# Designing a minibinder against the BRD9 bromodomain

The surface covered by this binder, on the bromodomain of human bromodomain-containing protein 9 (BRD9), is part loop and part helix. The loops present a histidine, a phenylalanine and several small or aliphatic side chains. The helical part adds a tyrosine, a valine and a leucine, along with positively charged lysines.

Target sequence: NESTPIQQLLEHFLRQLQRKDPHGFFAFPVTDAIAPGYSMIIKHPMDFGTMKDKIVANEYKSVTEFKADFKLMCDNAMTYNRPDTVYYKLAKKILHAGFKMMSKQ

Starting sequence of the 94-residue minibinder: GSMTLEEVREFIARARKRVEELRRLFEERAAALEELERLLLALFEEVRAVRKSAMAAQEEGPDPERLELINQLAEVLWAGSEVLERVRERRAAQ

A model of the two together, with the target as the first chain:
């Protein structure tokens, strides 16, 4: 079936956000194998893949909910990782750039 | 494919050297900006493939040494992306 206008907008936003993560560091859920102790520290994980699945399932009822998931993803990375890591630095960079991009819509 | 930890370490050393060589070329510069971008993108493909393979192995049997190498591969990608950003800025200014 055809996607709804909100789904189309959110898919557009997601594509632009993922372009800011060209190596896919946030493309899939973080596992404890990759991040020791992650599930004990981060109670509400989020990633771009999960956000895509939620768009497809029409789970987002507003852009605000989508933005909250994006922020959650970035905040989780900045909570789990030390500030001198690539993961922290990228999360901080794309959080700012991503909200700026979405605010100009 | 399964690379040994030592093979991954040697790959990281070579990749770091390639990044430094590309950085030097940019700084000395008369180099064709188009060619620099192509070389960086090709390097990214190689590094991402090695990292993806290491991550798959990490899921099957977590190993602290492999995890450190996975994170070093991420550092290489970050460093290369900083160079790519500068190359693209210069090309856009033409």
């Amino acid at each position: 079936n055809e996607s709804t206008p909100i789904q189309q907008l959110l898919e557009h936003f997601l594509r632009q956000l993922q372009r800011k993560d060209p190596h896919g560091f946030f493309a899939f859920p973080v596992t404890d194998a990759i991040a020791p102790g992650y599930s004990m520290i981060i109670k509400h994980p989020m990633d771009f893949g999960t956000m895509k699945d939620k768009i497809v399932a029409n789970e987002y009822k507003s852009v605000t909910e989508f933005k909250a998931d994006f922020k959650l993803m970035c905040d989780n990375a900045m909570t789990y990782n030390r500030p001198d890591t690539v993961y922290y630095k990228l999360a901080k960079k794309i959080l700012h750039a991503g909200f700026k991009m979405m605010s100009k819509q | 494919g399964s690379m040994t930890l030592e093979e991954v370490r040697e790959f990281i050393a070579r990749a770091r050297k390639r990044v430094e060589e590309l950085r030097r070329l940019f700084e000395e510069r008369a180099a064709a900006l188009e060619e620099l971008e192509r070389l960086l993108l090709a390097l990214f493909e190689e590094v991402r493939a090695v990292r993806k393979s290491a991550m798959a192995a990490q899921e099957e049997g977590p190993d602290p040494e492999r995890l450190e190498l996975i994170n070093q591969l991420a550092e290489v990608l970050w460093a290369g992306s900083e160079v790519l950003e500068r190359v693209r800025e210069r090309r856009a200014a033409q």

At the start, the binder met this surface mainly through its helices 2 and 3. Helix 2 lay along target loop residues H23, F25, T31, A33 and I34 and reached target Y87. Helix 3 shared much of that patch and extended to target P36, V86, K89, L90 and K93.

Each variant was made from the best design so far, called the template, and compared with it. All structures, and all gains, losses and unchanged outcomes, came from computation rather than measurement.

## 1. S53->E and G61->S

The first variant changed binder S53, in helix 2, and G61, in the loop after it. Neither had a steady contact with the target.

The pair gave a large predicted gain in binding and became the template. E53 and S61 also stayed off the target, while binder Q58 and P62 stopped resting against target A33, so the contacts did not explain the gain. Glutamate suits a helix better than serine, and serine is less flexible than glycine, so the binder's fold may have been steadied. Neither mutation could be credited separately.

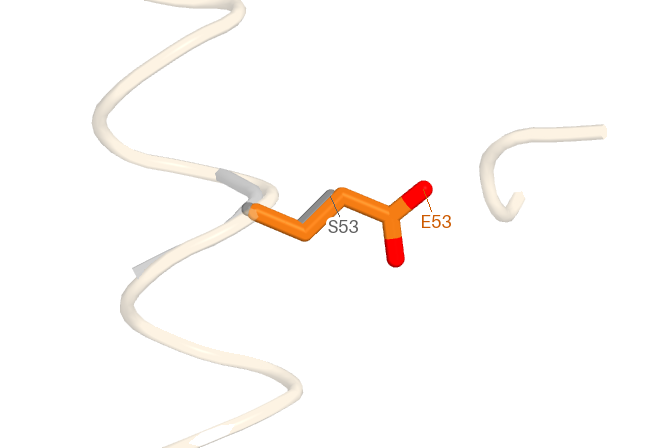
S53->E, with the old side chain gray and the new one orange; target residues, blue in the close-ups, are too distant to be drawn here. The close-ups each come from a single predicted structure, whose polar contacts are dashed; a bond that most other predictions lack is treated as absent in the text.

## 2. Q94->R

Q94, the binder's last residue, sat in a loop and made no lasting contact with BRD9. Arginine added a positive charge there.

Computed binding went down sharply, and the template was kept. R94 found no partner on the target, and elsewhere binder Q58 lost its packing against target I34. How a change at the chain's end produced so large an effect was unclear.

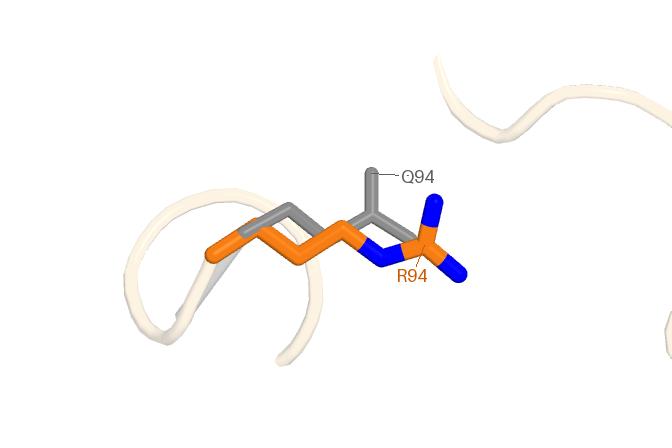
Q94->R, with no target residue near enough to be drawn.

## 3. M55->Y and L67->M

Binder M55, in helix 2, and L67, in helix 3, both lay against target I34, and L67 also touched target P36.

Together the mutations were predicted to impair binding greatly, and both were dropped. Y55 still met I34, but M67 kept only P36, and binder P62 regained its contact with target A33. A rigid aromatic ring may have fitted this loop less well than a pliable methionine, or the two new side chains may have packed poorly together. The loss could not be assigned to either alone.

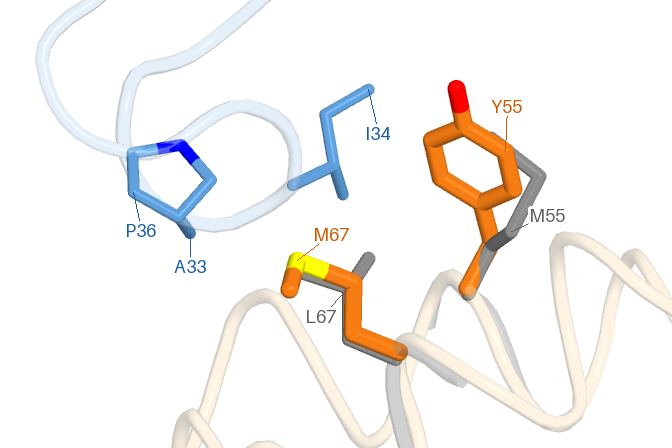
M55->Y and L67->M, with target A33, I34 and P36.

## 4. R48->K

Binder R48, in helix 2, both packed against target H23 and formed a hydrogen bond with it. Lysine offered the same charge on a shorter side chain.

The result was a predicted loss, so arginine stayed. K48 still touched H23 but made no hydrogen bond. Binder Q58 shifted its packing from target I34 to A33, and binder E75 came away from target V86. The reach and geometry of arginine's guanidinium group probably supplied something that charge alone did not.

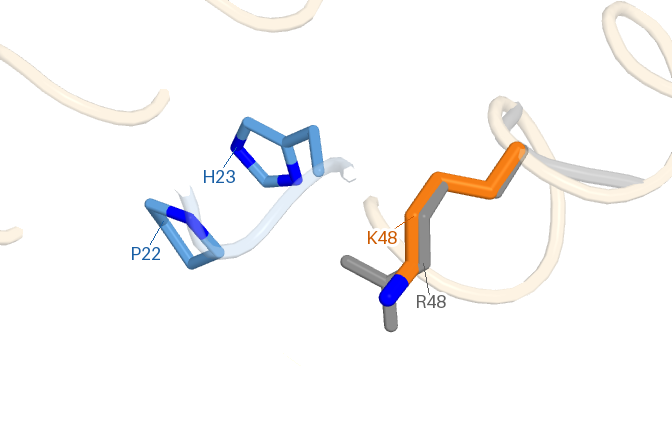
R48->K, with target P22 and H23.

## 5. N71->M

In helix 3, binder N71 formed a hydrogen bond with target Y87. This mutation exchanged its small amide for a longer, nonpolar side chain.

Computed binding went down slightly, and the template did not change. M71 packed against Y87 in place of the hydrogen bond, while binder A74 lost its own contact with that tyrosine. The new packing seemed to repay much, but not all, of what was given up.

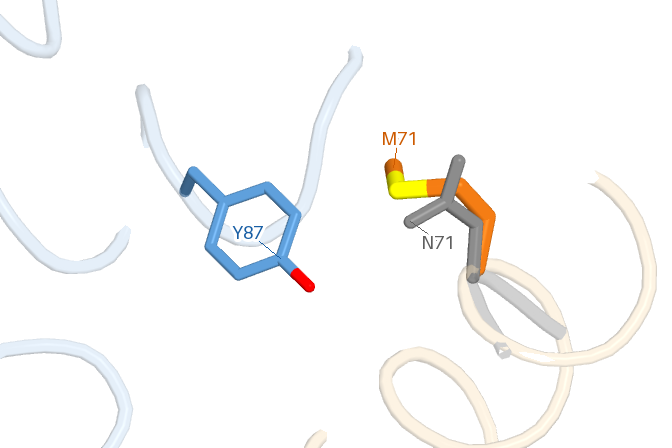
N71->M, with target Y87.

## 6. E85->D

Binder E85, farther along helix 3, formed a salt bridge with target K93. Aspartate carries the same charge with one methylene group fewer.

This mutation was predicted to improve binding slightly, and it joined the template. D85 kept the salt bridge, and no other contact changed. A shorter side chain may give up less freedom when it pairs with a lysine, although the contacts themselves showed no reason for the gain.

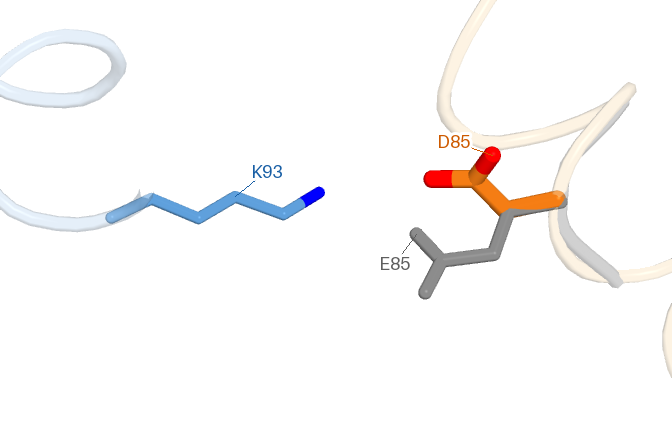
E85->D, with target K93.

## 7. A57->V

Binder A57 lay in helix 2 without any steady target contact. Valine introduced a bulkier, branched side chain.

Predicted binding was essentially unchanged, and alanine was retained. V57 did not engage the target either, which suggested that the position had room for a small hydrophobic group but nothing to gain from it.

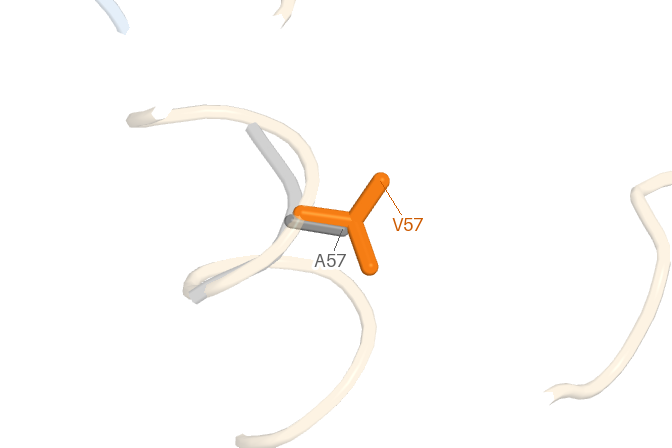
A57->V, with no target residue within drawing distance.

## 8. W78->G

Binder W78, in helix 3, spread its indole ring across target V86, K89 and L90. Glycine removed the side chain altogether.

A large predicted loss followed, and the variant was set aside. G78 only grazed V86, and a new hydrogen bond from binder E75 to the backbone of target V86 did not compensate. Tryptophan probably buried a broad nonpolar patch on the target helix, to which the hydrocarbon part of a lysine can contribute. Glycine may also have loosened the binder's own helix.

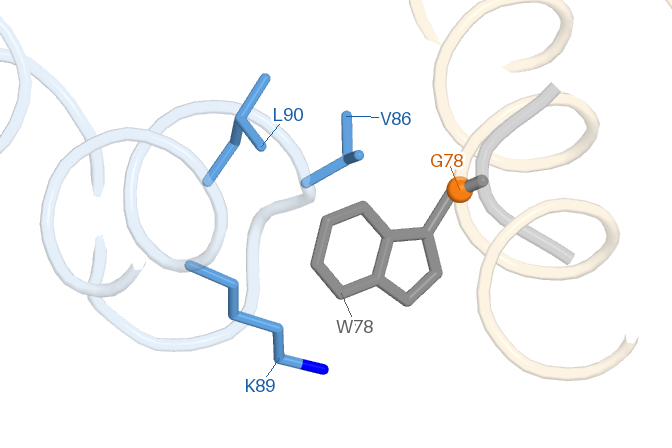
W78->G, with target V86, K89 and L90.

## 9. N71->Y and S81->L

Binder N71 was hydrogen-bonded to target Y87, and binder S81 to target H23. This variant put larger, more hydrophobic residues at both helix 3 positions.

Computed binding fell steeply, and neither mutation was kept. The binder could not be placed reliably on the target, so no new contacts could be trusted. Crowding and the loss of polar partners were plausible causes, but the share of each mutation remained unknown.

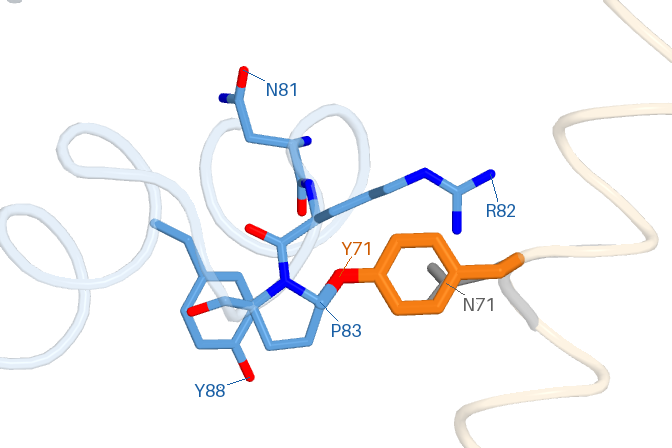
N71->Y, with the old binder laid onto the new pose and target N81, R82, P83 and Y88 drawn.

## 10. R48->K

Lysine again replaced binder R48, which lay against target H23 and hydrogen-bonded to it. This time the template carried D85.

The mutation was predicted to impair binding severely and was discarded. As in variant 4, K48 kept the packing and lost the hydrogen bond. The contacts did not explain why the penalty was larger, but its repeated direction supported a role for that bond.

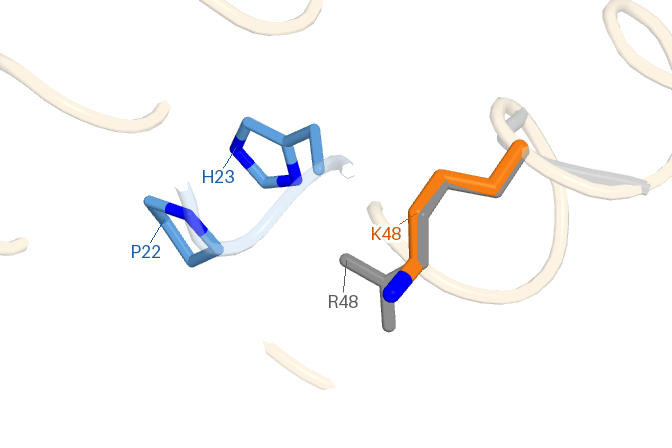
R48->K, drawn beside target P22 and H23.

## 11. S81->T

Binder S81, hydrogen-bonded to target H23, was changed to threonine, which has a methyl group beside its hydroxyl.

Computed binding held about level, and serine remained in the template. T81 preserved the hydrogen bond to H23. The site apparently tolerated a little extra bulk when a polar group was still available to the histidine.

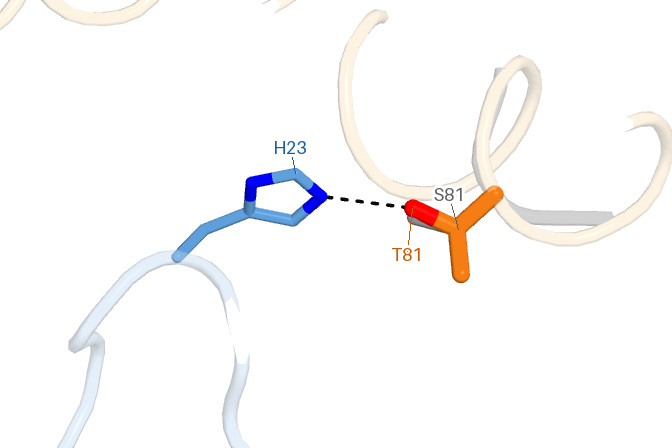
S81->T, with target H23.

## 12. R48->M

Binder R48, with its packing and hydrogen bond to target H23, was next replaced by methionine, which is long and flexible but uncharged.

This brought a predicted loss, and the template stood. M48 rested against H23 without a hydrogen bond, just as lysine had. Since charged and neutral replacements both fell short, the likeliest reading was that arginine's hydrogen bond added something beyond packing or charge.

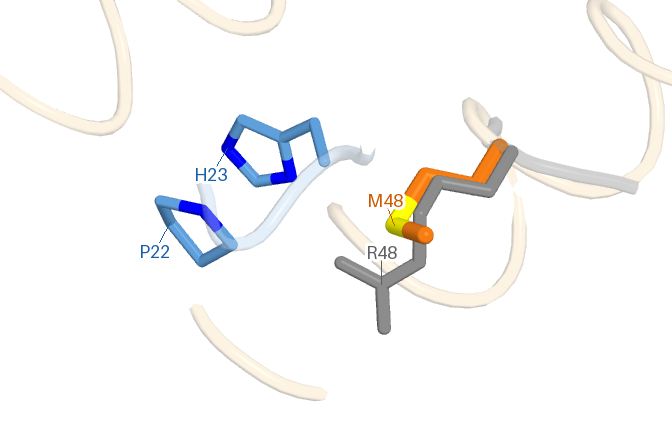
R48->M, with target P22 and H23.

## 13. A57->Q

Binder A57, which had no stable partner on the target, was changed to the longer, polar glutamine.

Computed binding went down, so the mutation was not carried forward. Q57 made no steady target contact, leaving the loss unexplained at the interface. Valine had been tolerated here, so glutamine's length or polarity may have been a poorer fit within the binder.

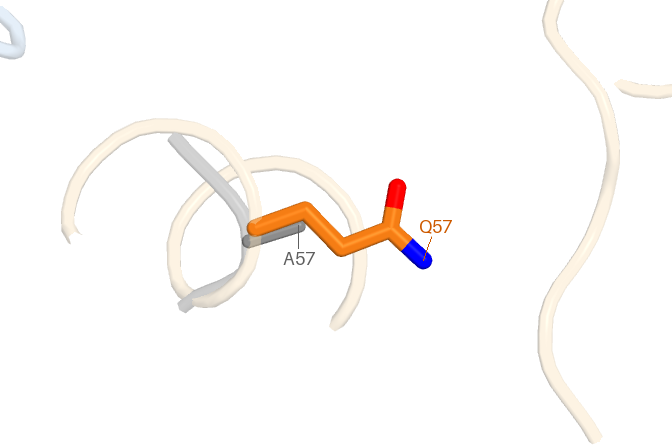
A57->Q, with no target residue close enough to appear.

## 14. L67->V and S81->D

Both mutations lay in helix 3, where binder L67 touched target I34 and P36, and binder S81 hydrogen-bonded to target H23.

The pair was predicted to leave binding about the same and was not adopted. V67 reached only P36, whereas D81 kept the hydrogen bond and also packed against H23. Binder N71 gained packing with target Y87, but binder E75 left target V86, and the salt bridge from binder D85 to target K93 disappeared.

These changes may have offset one another. They also suggested that losing the contact between binder position 67 and target I34 need not be costly, so it might not account for variant 3.

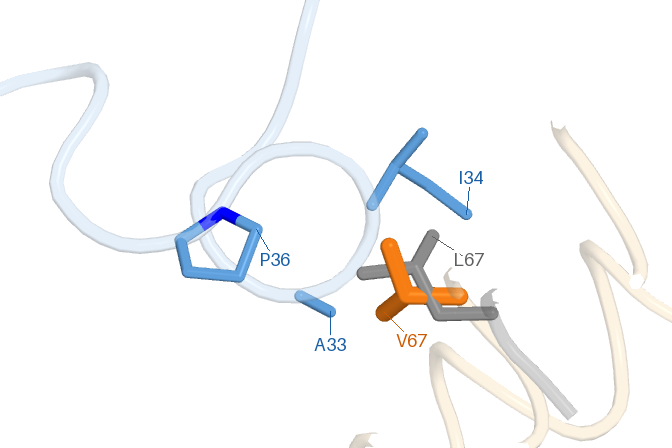
L67->V, with target A33, I34 and P36.

## 15. R51->Y

Binder R51, in helix 2, leaned on target F25 and formed a hydrogen bond with target Y87.

With tyrosine there, computed binding barely moved, and the template kept arginine. Y51 still packed against F25, but neither it nor binder N71 now hydrogen-bonded to Y87. Those bonds may have contributed only modestly, or contact between the aromatic rings may have made up for them.

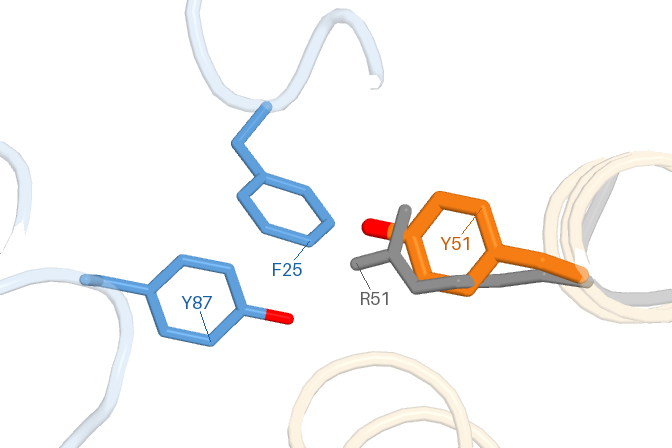
R51->Y, with target F25 and Y87.

## 16. A32->P

Binder A32 sat in the loop before helix 2 and had no persistent contact with the target.

Proline was predicted to improve binding, and this variant became the template. P32 made no steady target contact either, so the interface offered no explanation. Proline restricts the backbone and may have favored a loop shape that held the helices in position.

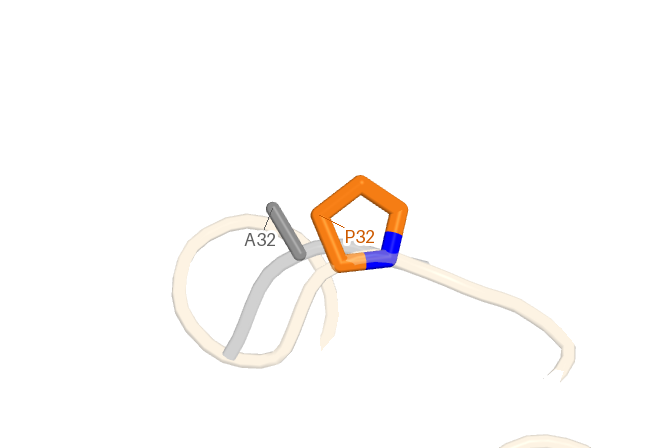
A32->P, with no target residue near enough to be shown.

## The final design

The best design overall was variant 16, which carried A32->P, S53->E, G61->S and E85->D. It showed a large predicted gain over the start, and its interface was modelled with confidence. Of the changed residues, only D85 steadily touched the target.

Final sequence: GSMTLEEVREFIARARKRVEELRRLFEERAAPLEELERLLLALFEEVRAVRKEAMAAQEESPDPERLELINQLAEVLWAGSEVLDRVRERRAAQ

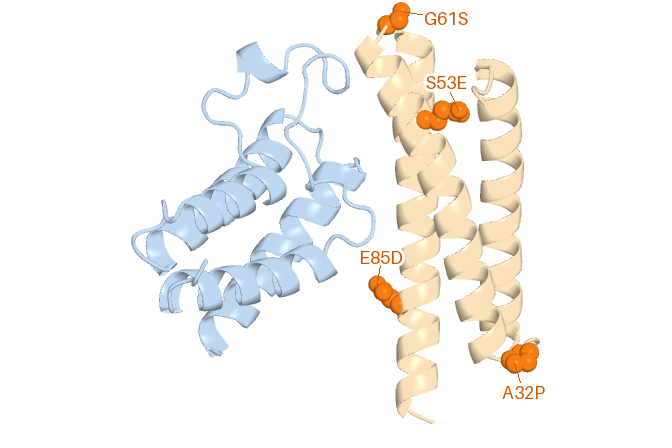
The whole final complex, with the target pale blue, the binder pale orange and the side chains that differ from the start as orange spheres.

## What this target wants from a binder

The predictions most clearly favored arginine at binder position 48, hydrogen-bonded to target H23, and tryptophan at 78, covering target V86, K89 and L90, although tryptophan was compared only with glycine. They accepted a small polar side chain at binder position 81, facing H23. At 85 they slightly preferred aspartate to glutamate opposite target K93.

Around target F25 and Y87 the predictions were more permissive: arginine or tyrosine served at binder position 51, and asparagine was only slightly ahead of methionine at 71. Nonpolar M55 and L67 of the binder covered the target loop around I34. Binder F44, Q58, E59, A74, E75 and L77 completed the interface but were never varied.

The predictions argued against lysine or methionine at binder position 48, glycine at 78, and the pairs M55->Y with L67->M and N71->Y with S81->L. Away from the interface they disfavored Q94->R and A57->Q, but favored P32 and the combination of E53 and S61. Overall, they favored keeping the polar partners of target H23 and the broad cover over the target helix, while refining the parts of the binder that may hold those side chains in place.